Researcher: The target is the ribosomal processing cysteine protease Prp from Bacillota.

Target sequence: MTRVTIFRQKGRIAGFSADGHTGFAEEGEDIVCSAVSAVTQTAVLGITEVLELPAAVEFDEARLYCMLEKGIAEAAWQKAELILETMAVGLRSIADSYGDYIKIIEREV

Starting nanobody, numbered sequentially along the chain: QVQLQESGGGSVQAGGSLRLSCVASGSNISLYIVDWYRQAPGKQRELVAGILGETVTRYGDFVKGRFTISRDNAKNTVYLQMDSLKPEDTAVYYCAARPFFGFSPEDAYWGHGTQVTVSS

The predicted pose of the binder on its target:
Amino acid sequence: MTRVTIFRQKGRIAGFSADGHTGFAEEGEDIVCSAVSAVTQTAVLGITEVLELPAAVEFDEARLYCMLEKGIAEAAWQKAELILETMAVGLRSIADSYGDYIKIIEREV
Amino acid sequence: QVQLQESGGGSVQAGGSLRLSCVASGSNISLYIVDWYRQAPGKQRELVAGILGETVTRYGDFVKGRFTISRDNAKNTVYLQMDSLKPEDTAVYYCAARPFFGFSPEDAYWGHGTQVTVSS
Repeated sequence: MTRVTIFRQKGRIAGFSADGHTGFAEEGEDIVCSAVSAVTQTAVLGITEVLELPAAVEFDEARLYCMLEKGIAEAAWQKAELILETMAVGLRSIADSYGDYIKIIEREV
Repeated sequence: QVQLQESGGGSVQAGGSLRLSCVASGSNISLYIVDWYRQAPGKQRELVAGILGETVTRYGDFVKGRFTISRDNAKNTVYLQMDSLKPEDTAVYYCAARPFFGFSPEDAYWGHGTQVTVSS
């Protein structure tokens, strides 16, 4: 099962953690893991490479973590928010179709 | 298809330094997550370092600040700077490229490896 935690600060999306599993899995698990990996990694690259904004990012074979850093100007924060909310829409679409393979939770931080 | 070629291996005394290079052709290396792995005889392959995009890096626990992964986009190359080398760092070092973090290492594009030998 792929687990995604979406982090919010006073209702504003600020980051996420995506945790999957390593190795081969059943076809449904592979599809979800690949889809979540693509959507979340694209969001991170949008923030760090396209917007060139600071973020705390950690990754390994089964995990991607991203959190926007403090001190980002409001205009830049709004652009990062757009990317992360777009990511969240994509993840919810995956979860709606593959609910047995992905769990999304939200956490105020 | 991306093709990878490692270089920079060799023999060095304990405490010494080596800089490994992973040169890509056929594609832009910056489009990939690039990892360095190593494998000593009779041991399983283990992660040394990885780079995602331009700035996000990771390291295996045994590295303990001794190695640094970096990239030079103009040369289409990923580097591994290896300092304070120990005999237990003796292994074949491989670079591997994959498009997303969720891809199995088996599905990555692999270089042929470069030997590093650290004598006491």

Modeller: Every structure and binding outcome here is a prediction, with no experimental measurement behind it.

Researcher: Is the mutant with I33V and F103M a gain, a loss or neutral for binding?

Modeller: A predicted gain, so it becomes the current lead. In the binder's CDR1, Ile33 rests against target Gln41, whereas the smaller valine meets target Phe59. In CDR3, Phe103 has no steady partner, while methionine grazes target Ser34. Pairing valine with an aromatic ring may help, but neither edit can be credited alone.

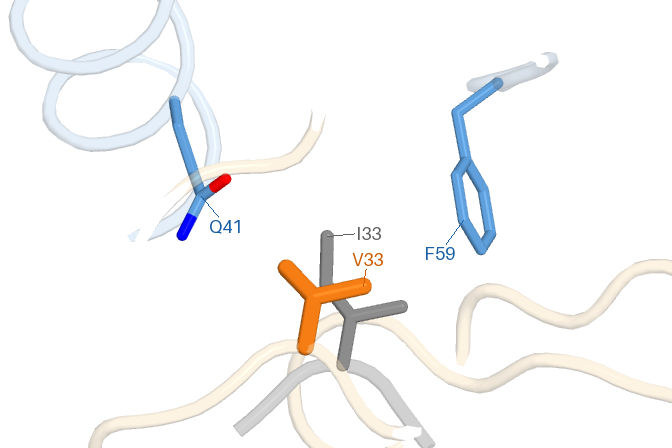
I33V near target Gln41 and Phe59, with the old side chain gray, the new one orange and target residues blue. In every panel, a dashed line is a polar contact in that particular model; the text follows the consensus of the predictions, so the two can differ.

Researcher: How does L52V compare with the current lead?

Modeller: It is predicted to underperform. Leu52, in the binder's CDR2, lies against target Gln41 and Phe59. Valine keeps both and adds target Leu45, so the contacts alone don't explain the loss. Perhaps the longer leucine fills this space better than a beta-branched side chain.

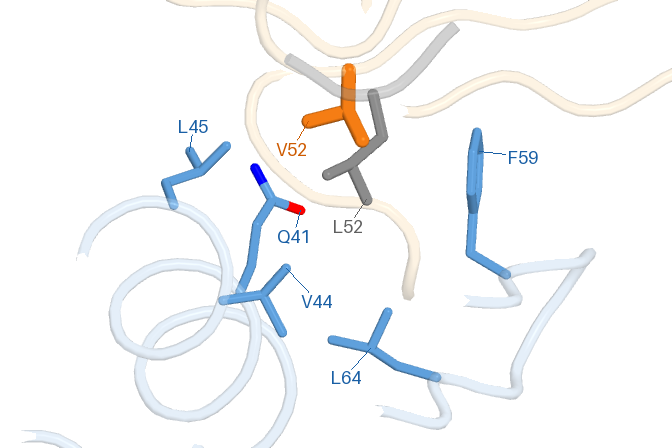
L52V beside target Gln41, Leu45 and Phe59.

Researcher: With G53A, F100I, F101Y and G102P, does the nanobody bind more tightly or more loosely?

Modeller: Far more loosely, by prediction. In the current lead, CDR3's Phe100 and Phe101 cover target Ser37, Ala38 and Ala62 through Leu64, while the binder's Gly53 and Gly102 skim the surface. The mutant has no reliable placement. Replacing glycines may restrict the loops, but the four edits can't be separated.

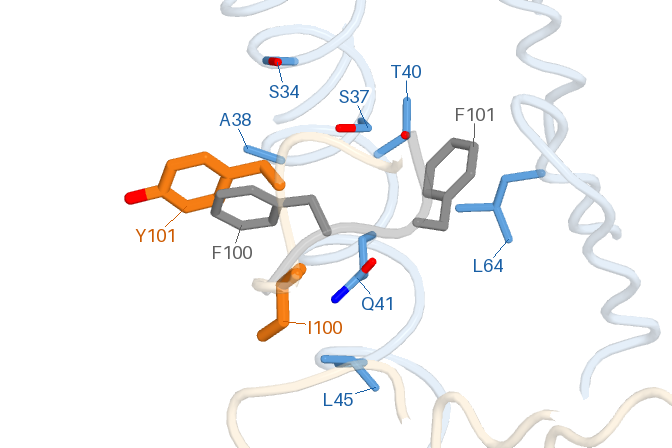
F101Y and F100I laid onto the earlier pose, near target Ser37, Ala38, Gln41 and Leu64.

Researcher: If F100L were the only difference from the current lead, would binding stay the same?

Modeller: No, it is expected to decrease. The binder's Phe100 sits on target Ser37 and Ala38; leucine meets target Gln41 instead, and the pose shifts. Binder Arg58 gains a hydrogen bond to the backbone of target Phe59, but binder Pro99 and Phe101 lose their backbone hydrogen bonds to Gln41. In this version of the loop, the ring may help keep those bonds aligned.

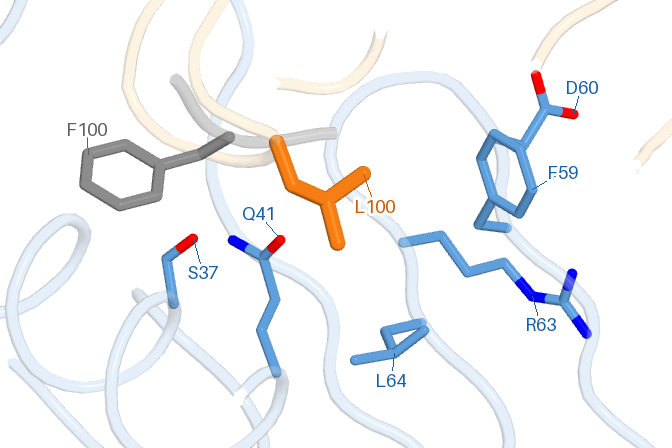
F100L with the old binder laid onto the new pose, near target Ser37, Gln41 and Phe59.

Researcher: Do L52Y and G102K sacrifice binding strength?

Modeller: Yes, a great deal of predicted strength is lost. Binder Leu52 normally contacts target Gln41 and Phe59, and binder Gly102 brushes target Cys33 and Ser37. Both replacements are bulkier, so crowding is plausible, although the modelled complex is too uncertain to show it.

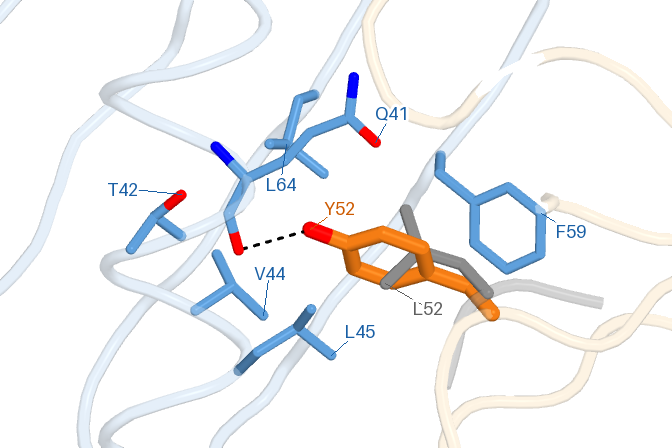
L52Y among target Gln41, Val44, Leu45 and Phe59.

Researcher: Would I51N, L52P, V56I and R58I together count as affinity maturation?

Modeller: No, they sharply erode computed affinity. All four original CDR2 residues touch target Phe59, Ile51 only lightly, with Val56 also reaching target Val57 and Arg58 reaching target Asp60. No dependable pose emerges for the mutant. Proline removes a backbone hydrogen-bond donor and asparagine replaces a hydrophobic side chain, so either might disturb this stretch.

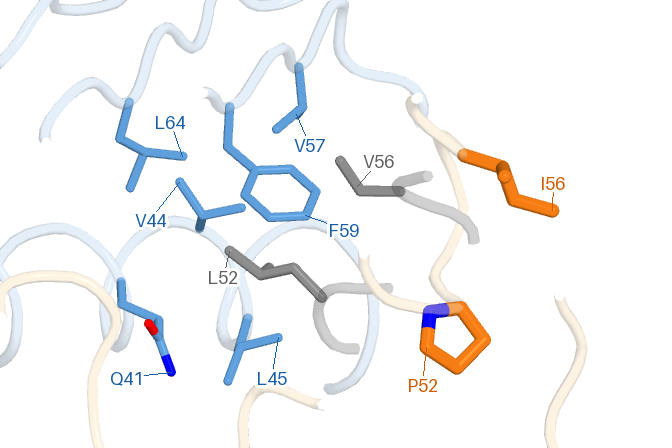
L52P and V56I laid onto the earlier pose, beside target Gln41, Val57 and Phe59.

Researcher: Label R58K as a gain, a loss or neutral.

Modeller: Neutral in the predictions, so the current lead keeps arginine. Binder Arg58 lies against target Phe59 and Asp60, while lysine retains only Phe59. Both offer a long aliphatic stem and a positive tip, and the Asp60 contact appears dispensable.

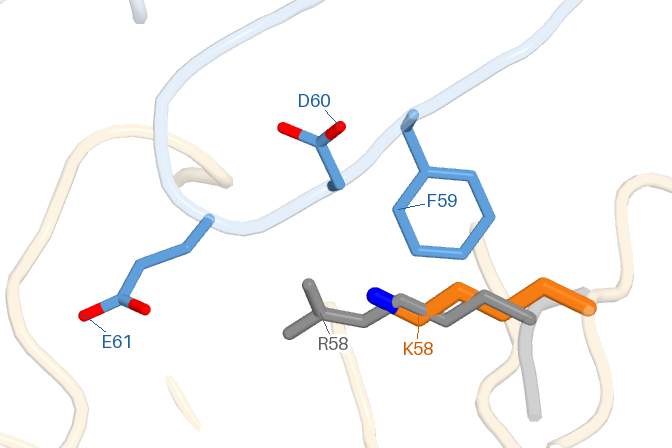
R58K next to target Phe59, Asp60 and Glu61.

Researcher: Evaluate V33L, I51F, L52M and R58Y against the current lead.

Modeller: That mutant is expected to underperform by a wide margin. The binder's Val33, Ile51, Leu52 and Arg58 gather around target Phe59, and after the edits the nanobody can't be placed with confidence. The added bulk may overfill this patch, even though hydrophobic side chains generally suit a phenylalanine.

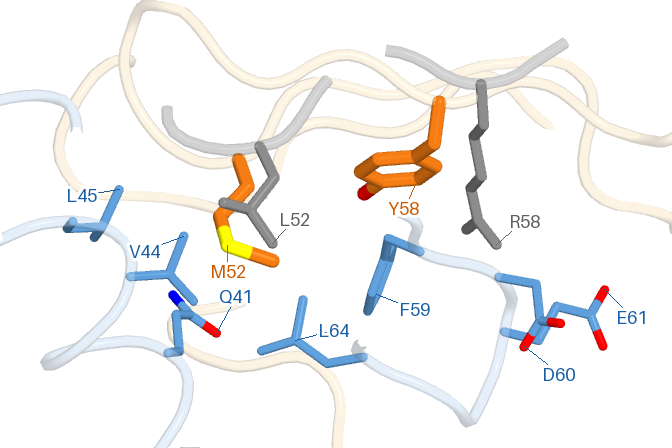
L52M and R58Y near target Gln41, Phe59 and Asp60.

Researcher: Do G53N and E54V make binding tighter or looser?

Modeller: Much looser, as modelled. In CDR2, Gly53 lightly touches target Leu45 and Glu49, and Glu54 rests against Glu49 with a backbone hydrogen bond. The mutant's contacts are unresolved. Removing a negative charge near Glu49 looks reasonable, so losing glycine's flexibility or introducing a branched valine may be the trouble.

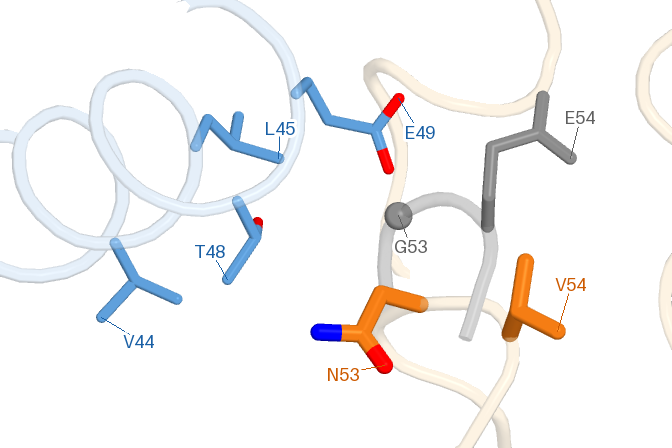
G53N and E54V facing target Leu45, Thr48 and Glu49.

Researcher: If G50V, L52H, R58K and F101D were the only differences, would binding be unchanged?

Modeller: No, predicted binding falls steeply. Binder Gly50, Leu52 and Arg58 border target Phe59, while binder Phe101 contacts target Ser37 and Ala62 through Leu64. There is no trustworthy new pose. R58K is neutral alone, which casts suspicion on the other edits, two of which put polar groups in place of hydrophobic contacts.

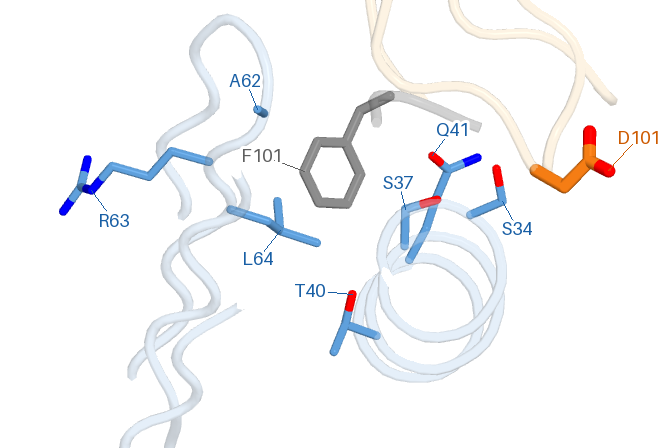
F101D laid onto the earlier pose, near target Ser37, Gln41, Arg63 and Leu64.

Researcher: Does combining G53V, E54R, P99S and F101Y cost binding strength?

Modeller: Yes, the computed cost is large. The edits affect both the CDR2 turn beside target Glu49 and the CDR3 residues making backbone hydrogen bonds to target Gln41. Arginine could in principle complement Glu49, but the mutant settles into no convincing arrangement, so the cause stays open.

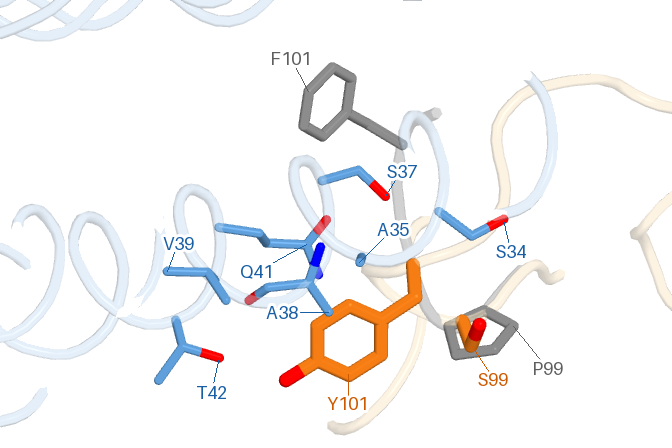
F101Y and P99S laid onto the earlier pose, beside target Ser37, Ala38 and Gln41.

Researcher: Is G50Q with G102Y an affinity-maturing change?

Modeller: No, predicted affinity erodes severely. Both binder glycines make only glancing contacts. Gln50 now presses on target Phe59, and Tyr102 covers target Cys33, Ser34 and Ser37, with hydrogen bonds to Ser34 and a backbone-to-backbone bond with target Glu61. These richer contacts don't explain the loss; strain from replacing the glycines is one possibility.

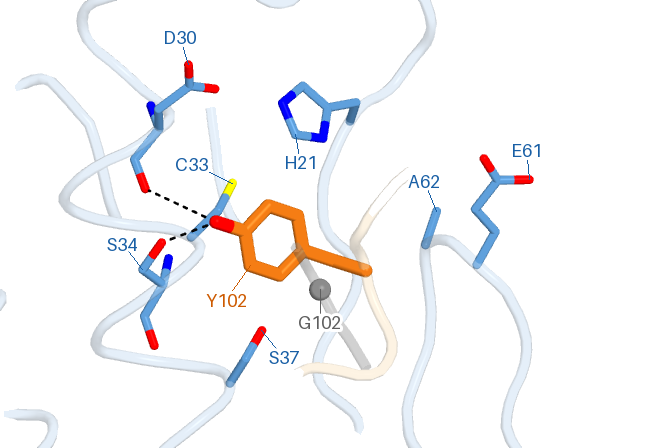
G102Y among target Cys33, Ser34, Ser37 and Glu61.

Researcher: Is F101N a gain, a loss or neutral?

Modeller: A predicted loss. Binder Phe101 gives up its contacts with target Ser37 and Ala62 through Leu64, plus its backbone hydrogen bond to target Gln41. Asparagine instead makes a backbone hydrogen bond to target Ser34. The pose shifts, with binder Phe100 engaging Gln41 as binder Leu52 and Pro99 release it. The new bonds apparently don't repay the lost aromatic packing.

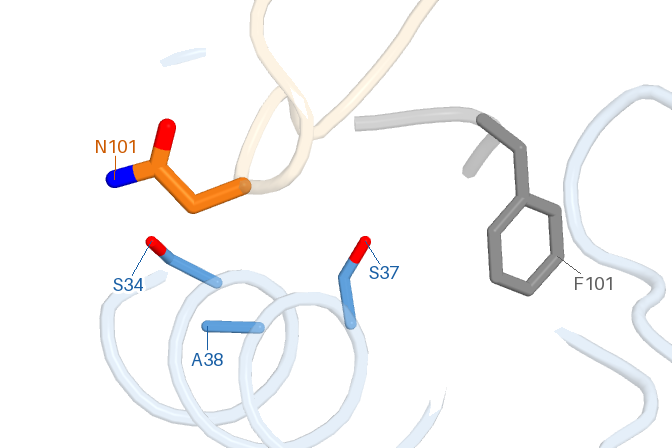
F101N with the old binder laid onto the new pose, near target Ser34, Ser37 and Ala38.

Researcher: How does the mutant with R58K, F100L, F101N and G102S compare with the current lead?

Modeller: It is predicted to outperform it, and all four edits carry forward. Binder Leu100 now reaches target Leu45 and makes backbone hydrogen bonds with target Ala38 and Gln41. Binder Asn101 bonds to target Ser34 through both backbone and side chain, Ser102 grazes target Ser37 and Gln41, and Lys58 keeps target Phe59. The binder's Leu52 and Pro99 lose Gln41, but its Arg98 gains a hydrogen bond there, and its Met103 settles against Ser37 and Gln41.

Alone, F100L and F101N each lower predicted binding, and R58K is neutral. Together with G102S, they seem to allow a different CDR3 arrangement that trades aromatic packing for hydrogen bonds along the target helix. No single edit can claim the gain.

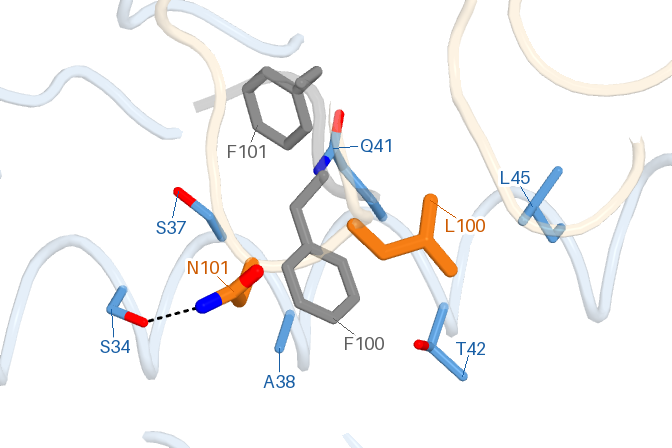
F101N and F100L with the old binder laid onto the new pose, beside target Ser34, Ala38, Gln41 and Leu45.

Researcher: Does the E54H mutant bind more tightly or more loosely than the current lead?

Modeller: More tightly, by prediction, and the edit is kept. Binder Glu54 puts a negative charge close to target Glu49. Histidine preserves the packing and backbone hydrogen bond, removes that repulsion and adds a side-chain hydrogen bond to Glu49, which plausibly explains the gain. Binder Met103 also moves from target Ser37, Gln41 and Ala62 to target Glu61.

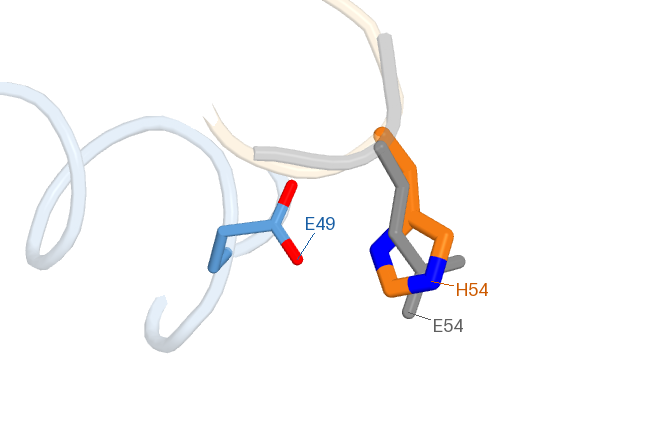
E54H beside target Glu49.

Researcher: If N28L were the only difference, would binding remain the same?

Modeller: No, it is expected to decrease, so binder Asn28 stays. Neither side chain at this CDR1 position holds a steady contact with the target. Binder Met103 leaves target Glu61 for Ser37 and Ala62, and binder Leu100 adds packing against target Gln41. The effect may be indirect, but these contacts don't explain it.

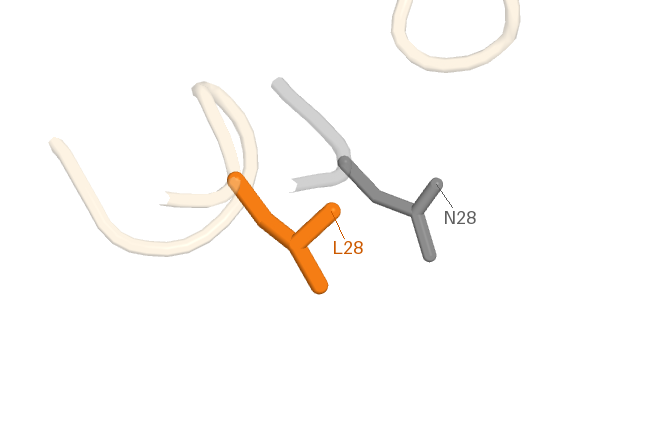
N28L, with no target residue close enough to be drawn.

Researcher: Which design comes out best overall?

Modeller: The one carrying I33V, E54H, R58K, F100L, F101N, G102S and F103M. It is predicted to bind far better than the starting nanobody, and its interface is modelled with confidence.

Final sequence: QVQLQESGGGSVQAGGSLRLSCVASGSNISLYVVDWYRQAPGKQRELVAGILGHTVTKYGDFVKGRFTISRDNAKNTVYLQMDSLKPEDTAVYYCAARPLNSMSPEDAYWGHGTQVTVSS

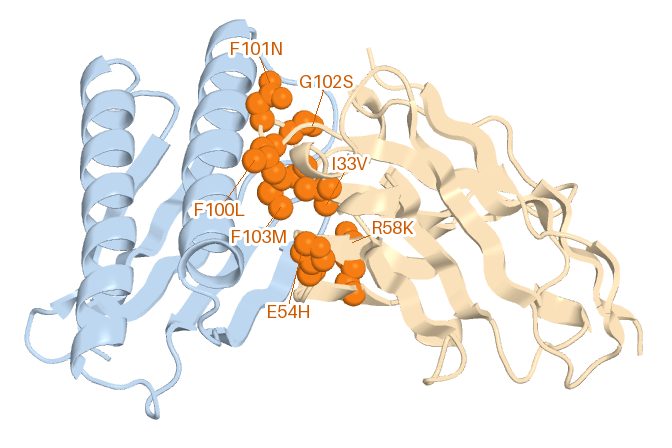
The whole final complex, with the target pale blue, the binder pale orange and side chains that differ from the start as orange spheres.

Researcher: What does this target want from a binder?

Modeller: The predictions favor moderately sized hydrophobic side chains over target Leu45, Val57 and Phe59, supplied by CDR2's Leu52 and Val56, with either lysine or arginine at binder position 58. Opposite target Glu49, they prefer a hydrogen-bonding histidine to glutamate at binder position 54.

In CDR3, they favor hydrogen bonds to the target helix at Ser34, Ala38 and especially Gln41, many through the backbone. The binder's Arg98, Leu100, Asn101 and Ser102 provide these, while its Met103 and Pro105 cover the region around target Glu61. Leucine, asparagine and serine at positions 100 to 102 are best treated as a set, since replacing either phenylalanine alone weakens predicted binding.

They disfavor shortening binder Leu52 to valine, adding bulk at several positions around target Phe59, and putting leucine at binder position 28. Every mutant that replaces binder Gly50 or Gly53, or puts proline, lysine or tyrosine at position 102, fares far worse. Those edits always come with others, so keeping these positions small is a reasonable precaution rather than an established requirement.